The target is the immunity protein Imm1 from Actinomycetes, or possibly one domain of it: MGVSLYYTARRATPLTDAELTAVGQVVDTYNANAPFSLEEEGLYLYDRLESGTVLDGSTKLPTADDRAVPSLVHWLAGITALRSAVPDAHWTFTLDDYEIDWDDHTGYHLPGLAD

The starting binder is a nanobody of 126 residues: EVQLVESGGGLVQAGDSLRLSCTASGRIEVTYAMAWFRQAPGKEREFVSVIGLYSGTTDYADSVRGRFSISADSAKNTVYLQMNSLKPEDTAVYYCAVLGRSGSYFSRPPESYGHWGQGTQVTVSS

Predicted complex (target, then binder):
Amino acid sequence: MGVSLYYTARRATPLTDAELTAVGQVVDTYNANAPFSLEEEGLYLYDRLESGTVLDGSTKLPTADDRAVPSLVHWLAGITALRSAVPDAHWTFTLDDYEIDWDDHTGYHLPGLAD
Amino acid sequence: EVQLVESGGGLVQAGDSLRLSCTASGRIEVTYAMAWFRQAPGKEREFVSVIGLYSGTTDYADSVRGRFSISADSAKNTVYLQMNSLKPEDTAVYYCAVLGRSGSYFSRPPESYGHWGQGTQVTVSS
């Protein structure tokens, strides 16, 4: 059974041109530099968004533990950067149904993972 | 409202070079990768090359690796395809495409690409 990350940004106004560019840069950069990038999924952004949603996406973690942990560490940093590109929105970031906590200084983090 | 405009095609001799360009204009929601595909008469559209606009990461079909080079100018939303040592089998309409938001970063199937140009003809005579 696979485990996935889900990330959503909600606000009433569309992304600005600058935000679109910044989001593209984050997705491209983090996908290009991901562990196992040739073998495993990168960040996806859905093209059909509900009203009031400006970003919505997911990525599936590798099933092997020795791949899953490095990927998770990488995506925590990636979604932190993604949120920073669109800061005027309500963000939800989950590991399956577990909501990942945001810290204003360090970004997204999980208990017992790298600090 | 998004437009992809290819240019640089033409008729050349085997062994010659051509440089294609493709510029995206208008509103594209999120764009991070652009690709070239080609389609010869009676054949399916096939992947040629892709580049990450900001990372510069590239991939190539085996049939063109070492002969074609893709590059990008992200400030202008433009990609280039330098085609060297052209062969008659490179004859095709070359299409520029933008990776869709539902596609994989390294996706080669044309279904992963959301917006397409009109194409530019490249003809290589022997």

The site comprises a helical stretch of the target from D17 to A32 and loop residues including L38 and Y44 to D47. Numbering runs sequentially along each chain and follows no antibody scheme. All structures are models, and every binding outcome is predicted from them rather than measured.

At the start, binder V30 and Y32 in CDR1 lie against the helix, while L53, Y54 and S55 in CDR2 hydrogen-bond to target D28. In CDR3, binder Y105 also bonds to D28, and R101 and F106 reach the target's loop residues. Each variant is built on the running best, initially this design, and compared with it.

The first variant changes E to S at position 29 and R to L at position 101. Binder E29 grazes target L20, and R101 rests against target D47. Predicted binding is weaker, and the starting design stays. The variant has no reliable placement, so contacts cannot explain the loss or assign it to either substitution.

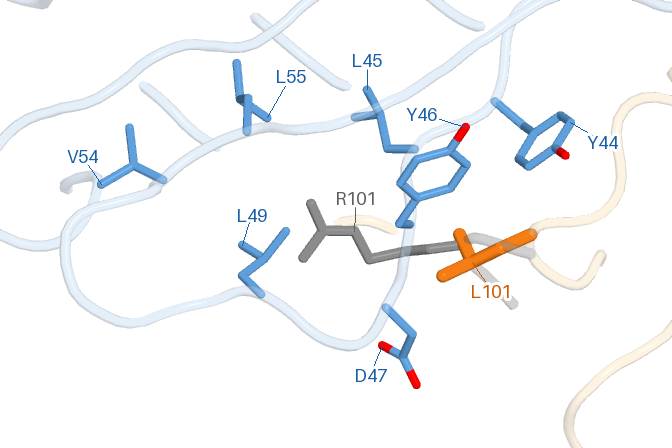
R to L at binder position 101 near target Y44 to D47, with the old side chain gray, the new one orange and target residues blue. Only one of the repeated predictions is pictured each time, with dashes for its possible hydrogen bonds; the text counts only contacts that most of the models share.

Next come S to P at position 104 and F to L at position 106, both in CDR3. Binder S104 brushes target Y44, and F106 lies against target L38. The pair gives a predicted gain and becomes the running best. P104 now meets target L38 and E39, while L106 has no lasting contact. Binder E29 gains contact with target D47, S102 with target Y44, and Y105 forms a backbone hydrogen bond with target S37. Proline may stiffen the loop in a useful shape, although neither substitution is isolated.

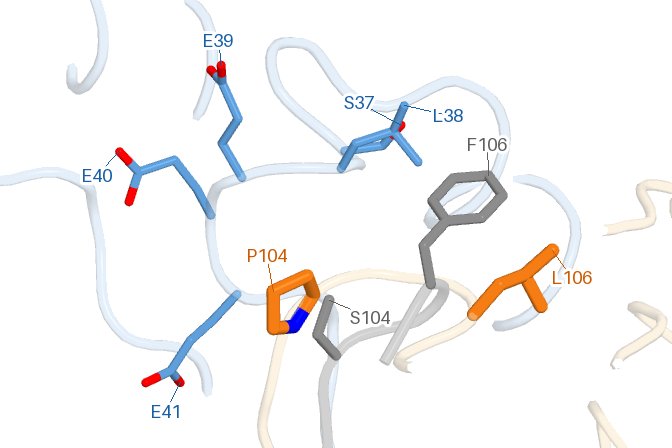
S to P at position 104 and F to L at position 106 beside target S37 to E41, with the old binder overlaid on the new pose.

E to S at position 29 is then paired with T to V at position 57. Binder E29 sits against target D47, and T57 skims target A32. Predicted affinity is about the same, and neither substitution is kept. S29 lightly contacts target L20 and D47, V57 still skims A32, and binder H115 gains a hydrogen bond to D47. Both positions appear peripheral.

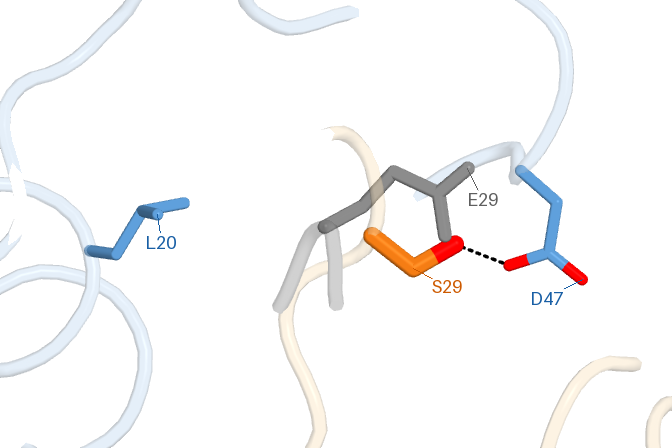
E to S at position 29, with target L20 and D47.

Another variant combines I to V at position 28 with Y to Q at position 105. Binder I28 only grazes target L20, whereas Y105 hydrogen-bonds to target D28 and S37 and lies against N31, A32 and S37. The predicted loss is large, and no dependable complex emerges. Removing the well-connected aromatic ring is the likelier cause, though the substitutions are not separated.

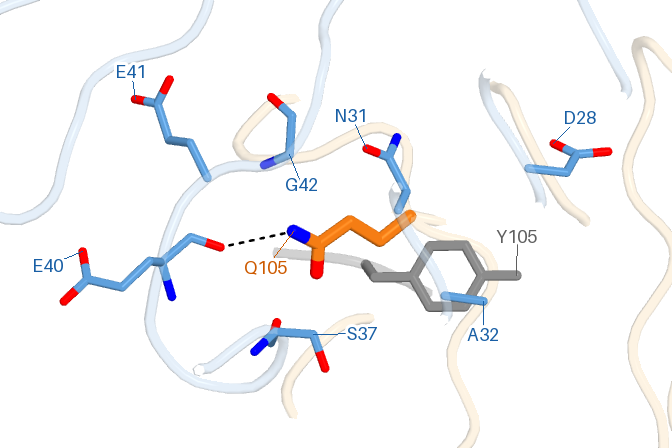
Y to Q at position 105 among target residues including D28, N31, A32 and S37.

L to V at position 53 accompanies Y to L at position 105. The backbone of binder L53 bonds to target D28, as does the side chain of Y105. This variant is far inferior by the score and cannot be placed with confidence. Leucine lacks tyrosine's hydroxyl and flat ring, which may matter here, and a beta-branched valine could also disturb the CDR2 backbone.

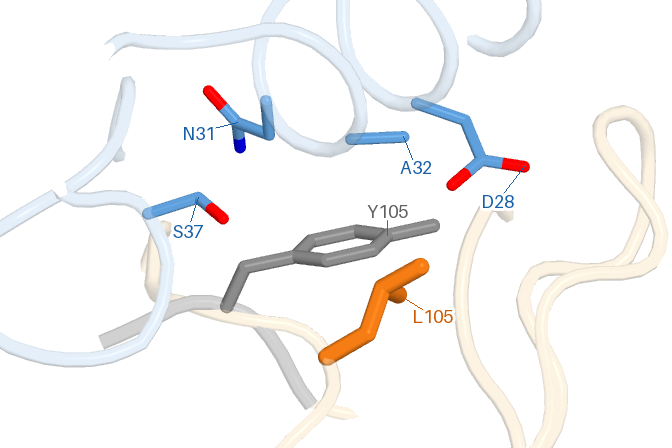
Y to L at position 105 near target D28, N31, A32 and S37, with the variant overlaid on the earlier pose.

A single substitution, V to S at position 30, alters a residue nestled against target V23 and L45. Predicted binding is much weaker, so valine stays. S30 keeps the L45 contact and hydrogen-bonds to target D47, but loses V23. Binder E29 moves from target D47 to L20, and Y54 loses target T21. The new hydrogen bond apparently fails to repay the lost hydrophobic packing.

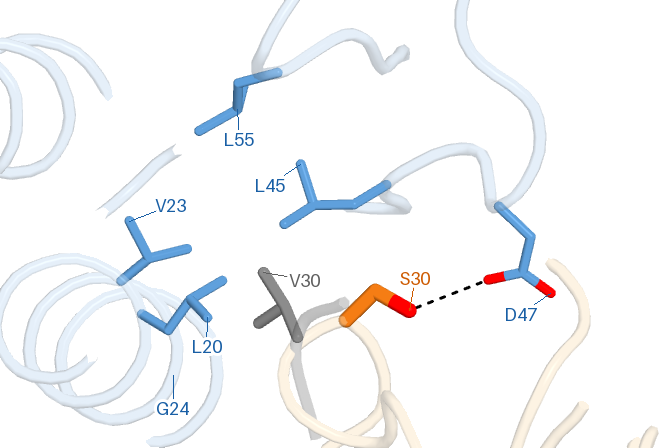
V to S at position 30, with target L20, V23, L45 and D47.

Y to L at position 54 is tried with S to V at position 102. Binder Y54 covers target T21, G24, Q25 and D28 and bonds to D28 through its backbone, while S102 contacts target E41 and Y44. The pair is expected to hurt greatly, and its placement is uncertain. Target G24 has no side chain, leaving a flat patch that may suit a ring better than leucine, but either substitution could be responsible.

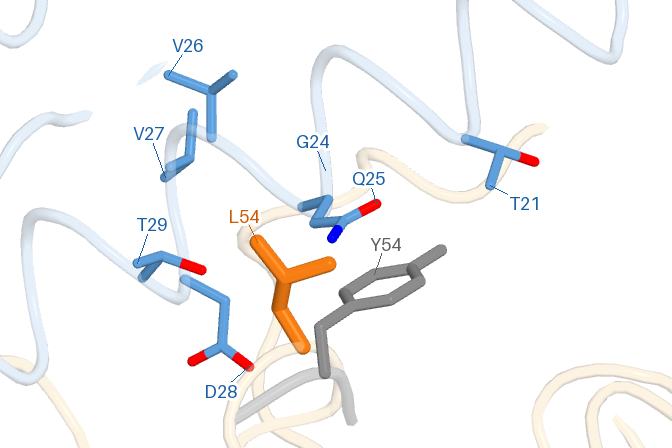
Y to L at position 54 along target T21, G24, Q25 and D28, with the variant overlaid on the earlier pose.

R to L at position 101 now appears alone. In the running best, binder R101 makes only glancing contact with target Y44. Predicted affinity is higher, and this variant becomes the running best. The binder shifts, bringing L101 lightly against target L20, V23, G24 and L45. Binder S55 gains packing against target D28, and Y105 gains a bond to the D28 backbone. Binder E29 loses target D47, V30 loses target L45, and G103 loses a backbone bond to target G42. Leucine plausibly suits this nonpolar patch better than charged arginine does. The contrast with the first variant suggests that the benefit depends on the surrounding sequence.

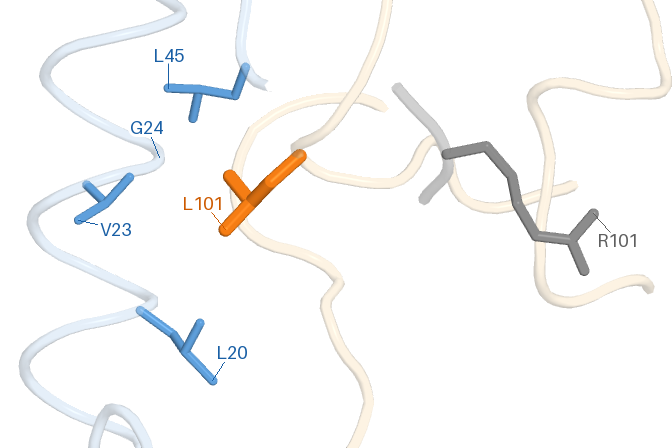
R to L at position 101 beside target L20, V23, G24 and L45, with the old binder overlaid on the new pose.

V to S at position 30 is repeated on this background, where binder V30 has no persistent target contact. Predicted binding is essentially unchanged, and valine is retained. S30 just reaches target L20. The substitution that was costly before is probably tolerated because valine no longer supplies packing in the shifted pose.

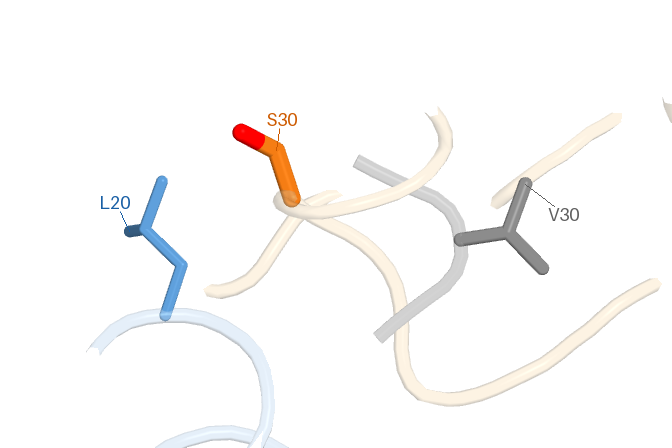
V to S at position 30 near target L20, with the old binder overlaid on the new pose.

The next variant carries E to I at position 29 and P to A at position 104. Binder E29 brushes target L20, and P104 rests on target Y44. The result is a predicted loss. I29 still brushes L20, while A104 only skims target E39. Binder R27 loses its salt bridge to target D17, and S55 its packing against target D28. Losing proline's rigidity and contact surface may loosen the interface, although position 29 could contribute.

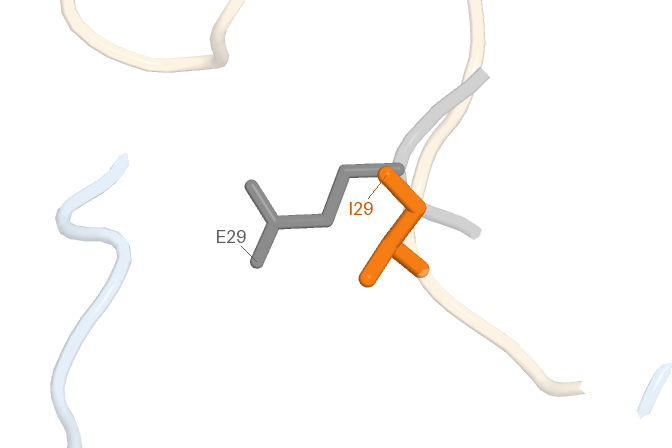
E to I at position 29, with the old binder overlaid on the new pose and no target residue near enough to draw.

T to I at position 31 comes with L to G at position 101. Binder T31 grazes target G24, and L101 lightly meets target L20, V23, G24 and L45. Predicted affinity is much lower. The binder repositions, leaving I31 without a stable contact and G101 just within reach of target Y44. The salt bridge from binder R27 to target D17 disappears, as does the bond from Y105 to the target D28 backbone. Leucine may help set the pose despite its light contacts, though its removal is not isolated here.

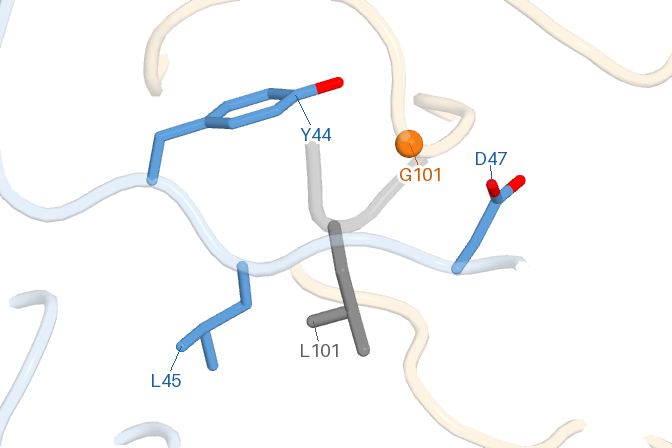
L to G at position 101 near target Y44, L45 and D47, with the old binder overlaid on the new pose.

S to P at position 102 replaces a serine that lies against target D47 and hydrogen-bonds to it. A large predicted loss follows, with no trustworthy pose. Proline removes both the hydroxyl and the backbone amide hydrogen, and its ring may force a shape that this part of CDR3 cannot accommodate.

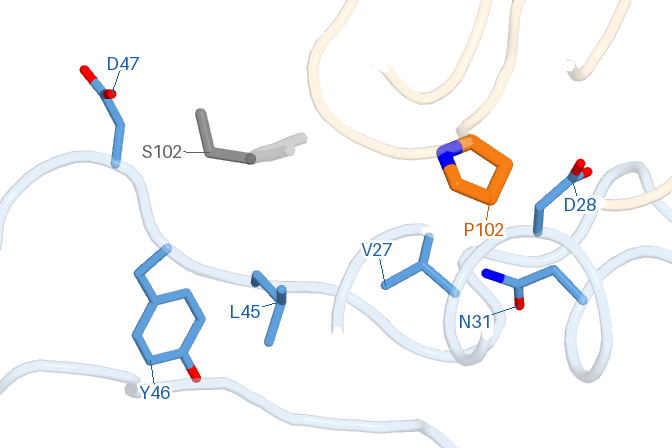
S to P at position 102 near target L45, Y46 and D47, with the variant overlaid on the earlier pose.

L to Y at position 101 exchanges the leucine bordering target L20, V23, G24 and L45 for an aromatic residue. By the score, the variant is far inferior. The pose changes, and Y101 merely brushes target Y44. Binder V30 regains target L45 and Y105 its backbone bond to target S37, but S55 loses packing against target D28. This resembles the arrangement with arginine, suggesting that a medium aliphatic side chain fits the patch better than a larger, more polar one.

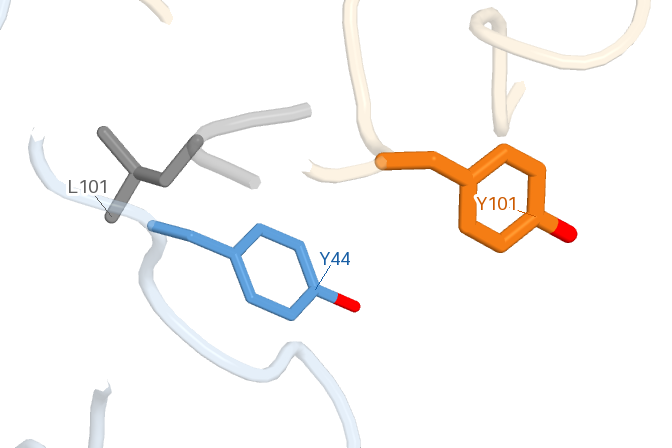
L to Y at position 101 beside target Y44, with the old binder overlaid on the new pose.

Two serines change together, S to I at position 55 and S to V at position 102. Binder S55 bonds to target D28 through both backbone and side chain, and S102 bonds to target D47. Predicted binding is far weaker, and the model settles on no clear complex. Each substitution puts a branched hydrocarbon where a hydroxyl met a carboxylate, so either could be at fault.

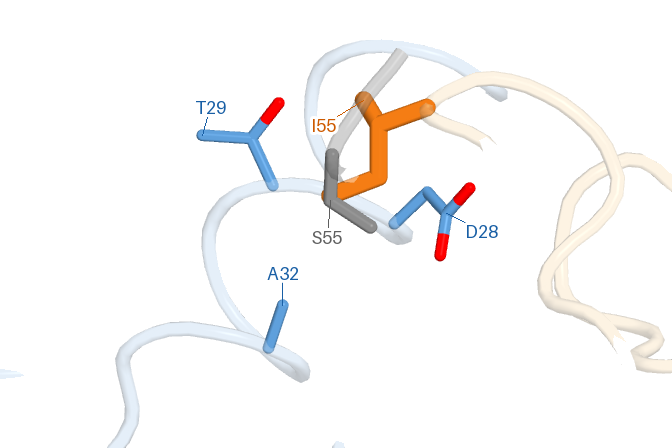
S to I at position 55, with target D28, T29 and A32.

Y to W at position 32 is combined with Y to H at position 54. Binder Y32 lies across target G24, V27 and D28, while Y54 covers G24, Q25 and D28 and keeps its backbone bond to D28. These substitutions are expected to hurt substantially, and they yield no reliable pose. Both new residues are aromatic, which suggests that ring size or polarity matters at one or both positions.

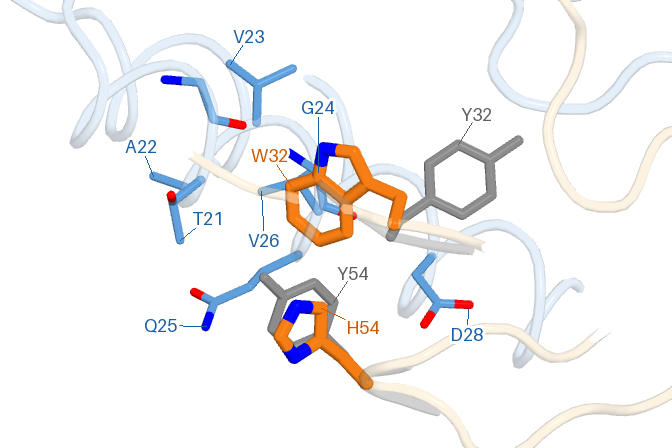
Y to W at position 32 and Y to H at position 54 near target G24, Q25 and D28, with the variant overlaid on the earlier pose.

Another pair is E to R at position 29 and Y to R at position 54. Binder E29 skims target L20, and Y54 sits on the helix at target G24, Q25 and D28. Predicted affinity is far lower, and the binding geometry is unresolved. Although the site is acidic, added positive charge does not seem to replace tyrosine's fit, with the caveat that neither substitution is tested alone.

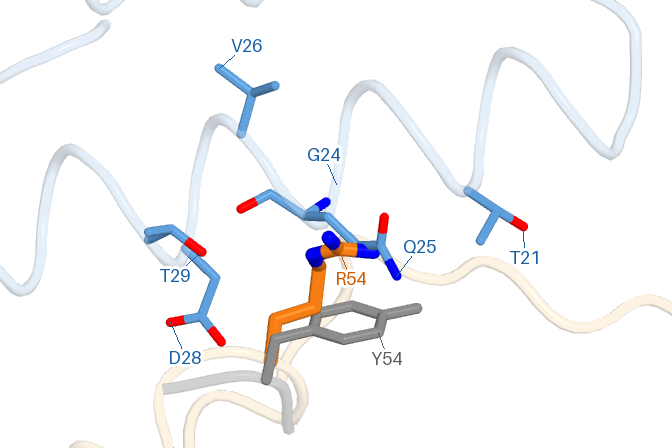
Y to R at position 54 near target G24, Q25 and D28, with the variant overlaid on the earlier pose.

S to G at position 102 removes the side chain that bonds to target D47. Predicted binding stays about level, and serine is kept. The G102 backbone hydrogen-bonds to target Y44 and to the backbone of L45, while binder R27 gains a bond to target T21. These contacts may offset the lost one. The hydroxyl thus looks dispensable, and the losses with proline and valine may instead reflect bulk, backbone restriction or, for valine, the accompanying substitutions.

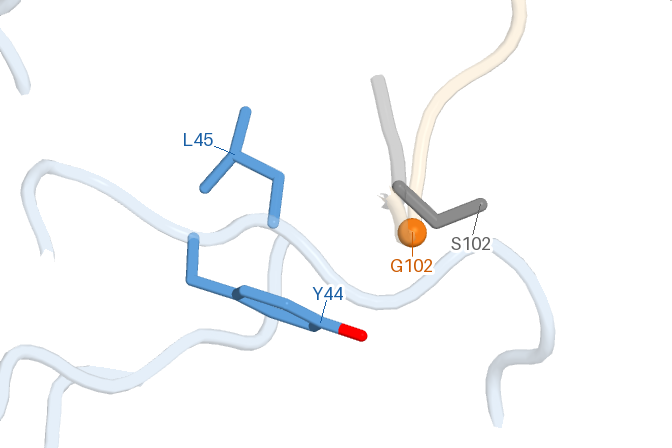
S to G at position 102 beside target Y44 and L45, with the old binder overlaid on the new pose.

Y to L at position 32 is joined by Y to K at position 105. Binder Y32 contacts target G24, V27 and D28. Binder Y105 bonds to the side chain and backbone of D28 and also lies against target N31, A32 and L38. The predicted loss is large, and no credible placement results. Lysine could in principle pair with aspartate, but neither replacement is likely to reproduce a tyrosine's broad contact.

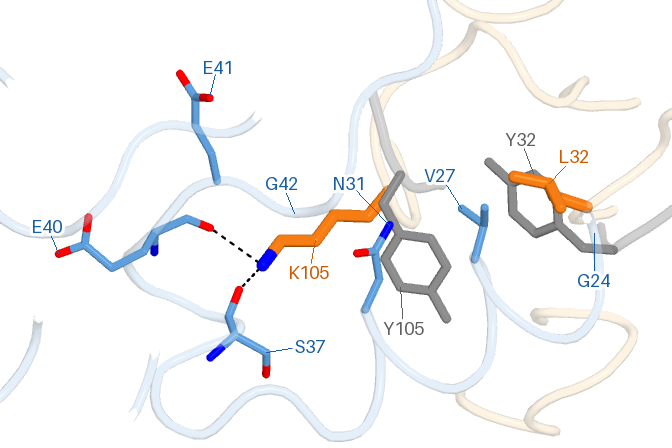
Y to K at position 105 and Y to L at position 32, with target residues including G24, V27, N31 and S37.

The best design overall carries R to L at position 101, S to P at position 104 and F to L at position 106. Its modeled interface is confident, and its predicted binding is much stronger than that of the starting design.

Its sequence is: EVQLVESGGGLVQAGDSLRLSCTASGRIEVTYAMAWFRQAPGKEREFVSVIGLYSGTTDYADSVRGRFSISADSAKNTVYLQMNSLKPEDTAVYYCAVLGLSGPYLSRPPESYGHWGQGTQVTVSS

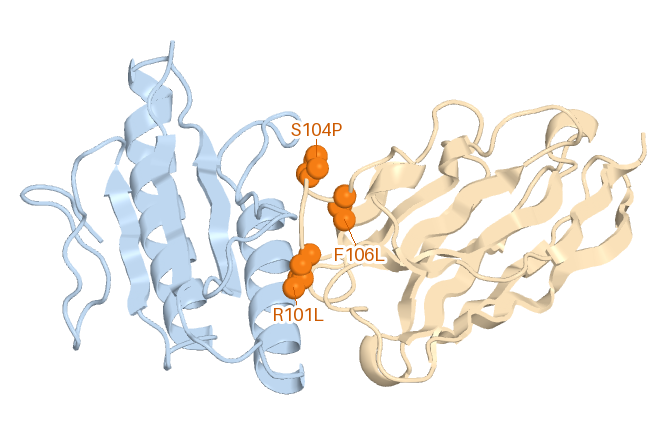
The whole final complex, with the target pale blue, the binder pale orange and side chains that differ from the start as orange spheres.

The predictions favor a binder that surrounds target D28 with hydrogen bonds and covers the neighboring helix with tyrosines. The backbone of binder positions 53 to 55 and the hydroxyls of S55 and Y105 supply the bonds, while Y32, Y54 and Y105 supply the flat surfaces. Every variant that replaces one of these tyrosines shows a large predicted loss, although each carries two substitutions.

In CDR3, the models prefer leucine at position 101, beside the nonpolar patch of target L20, V23 and L45, and a small residue, serine or glycine, at position 102. Binder G103 bonds to the backbone of target L45, and P104, introduced together with L106, rests on target Y44. In CDR1, binder R27 adds a salt bridge to target D17. Positions 29 and 57 appear more tolerant, as does position 30 once its valine no longer packs against the target.

The predictions argue against replacing the interface tyrosines, placing branched hydrophobic residues at both serines facing the target's aspartates, and using proline at position 102 or tyrosine at position 101. They also favor reassessing a substitution whenever the pose moves, since the same side chain may then face a different surface.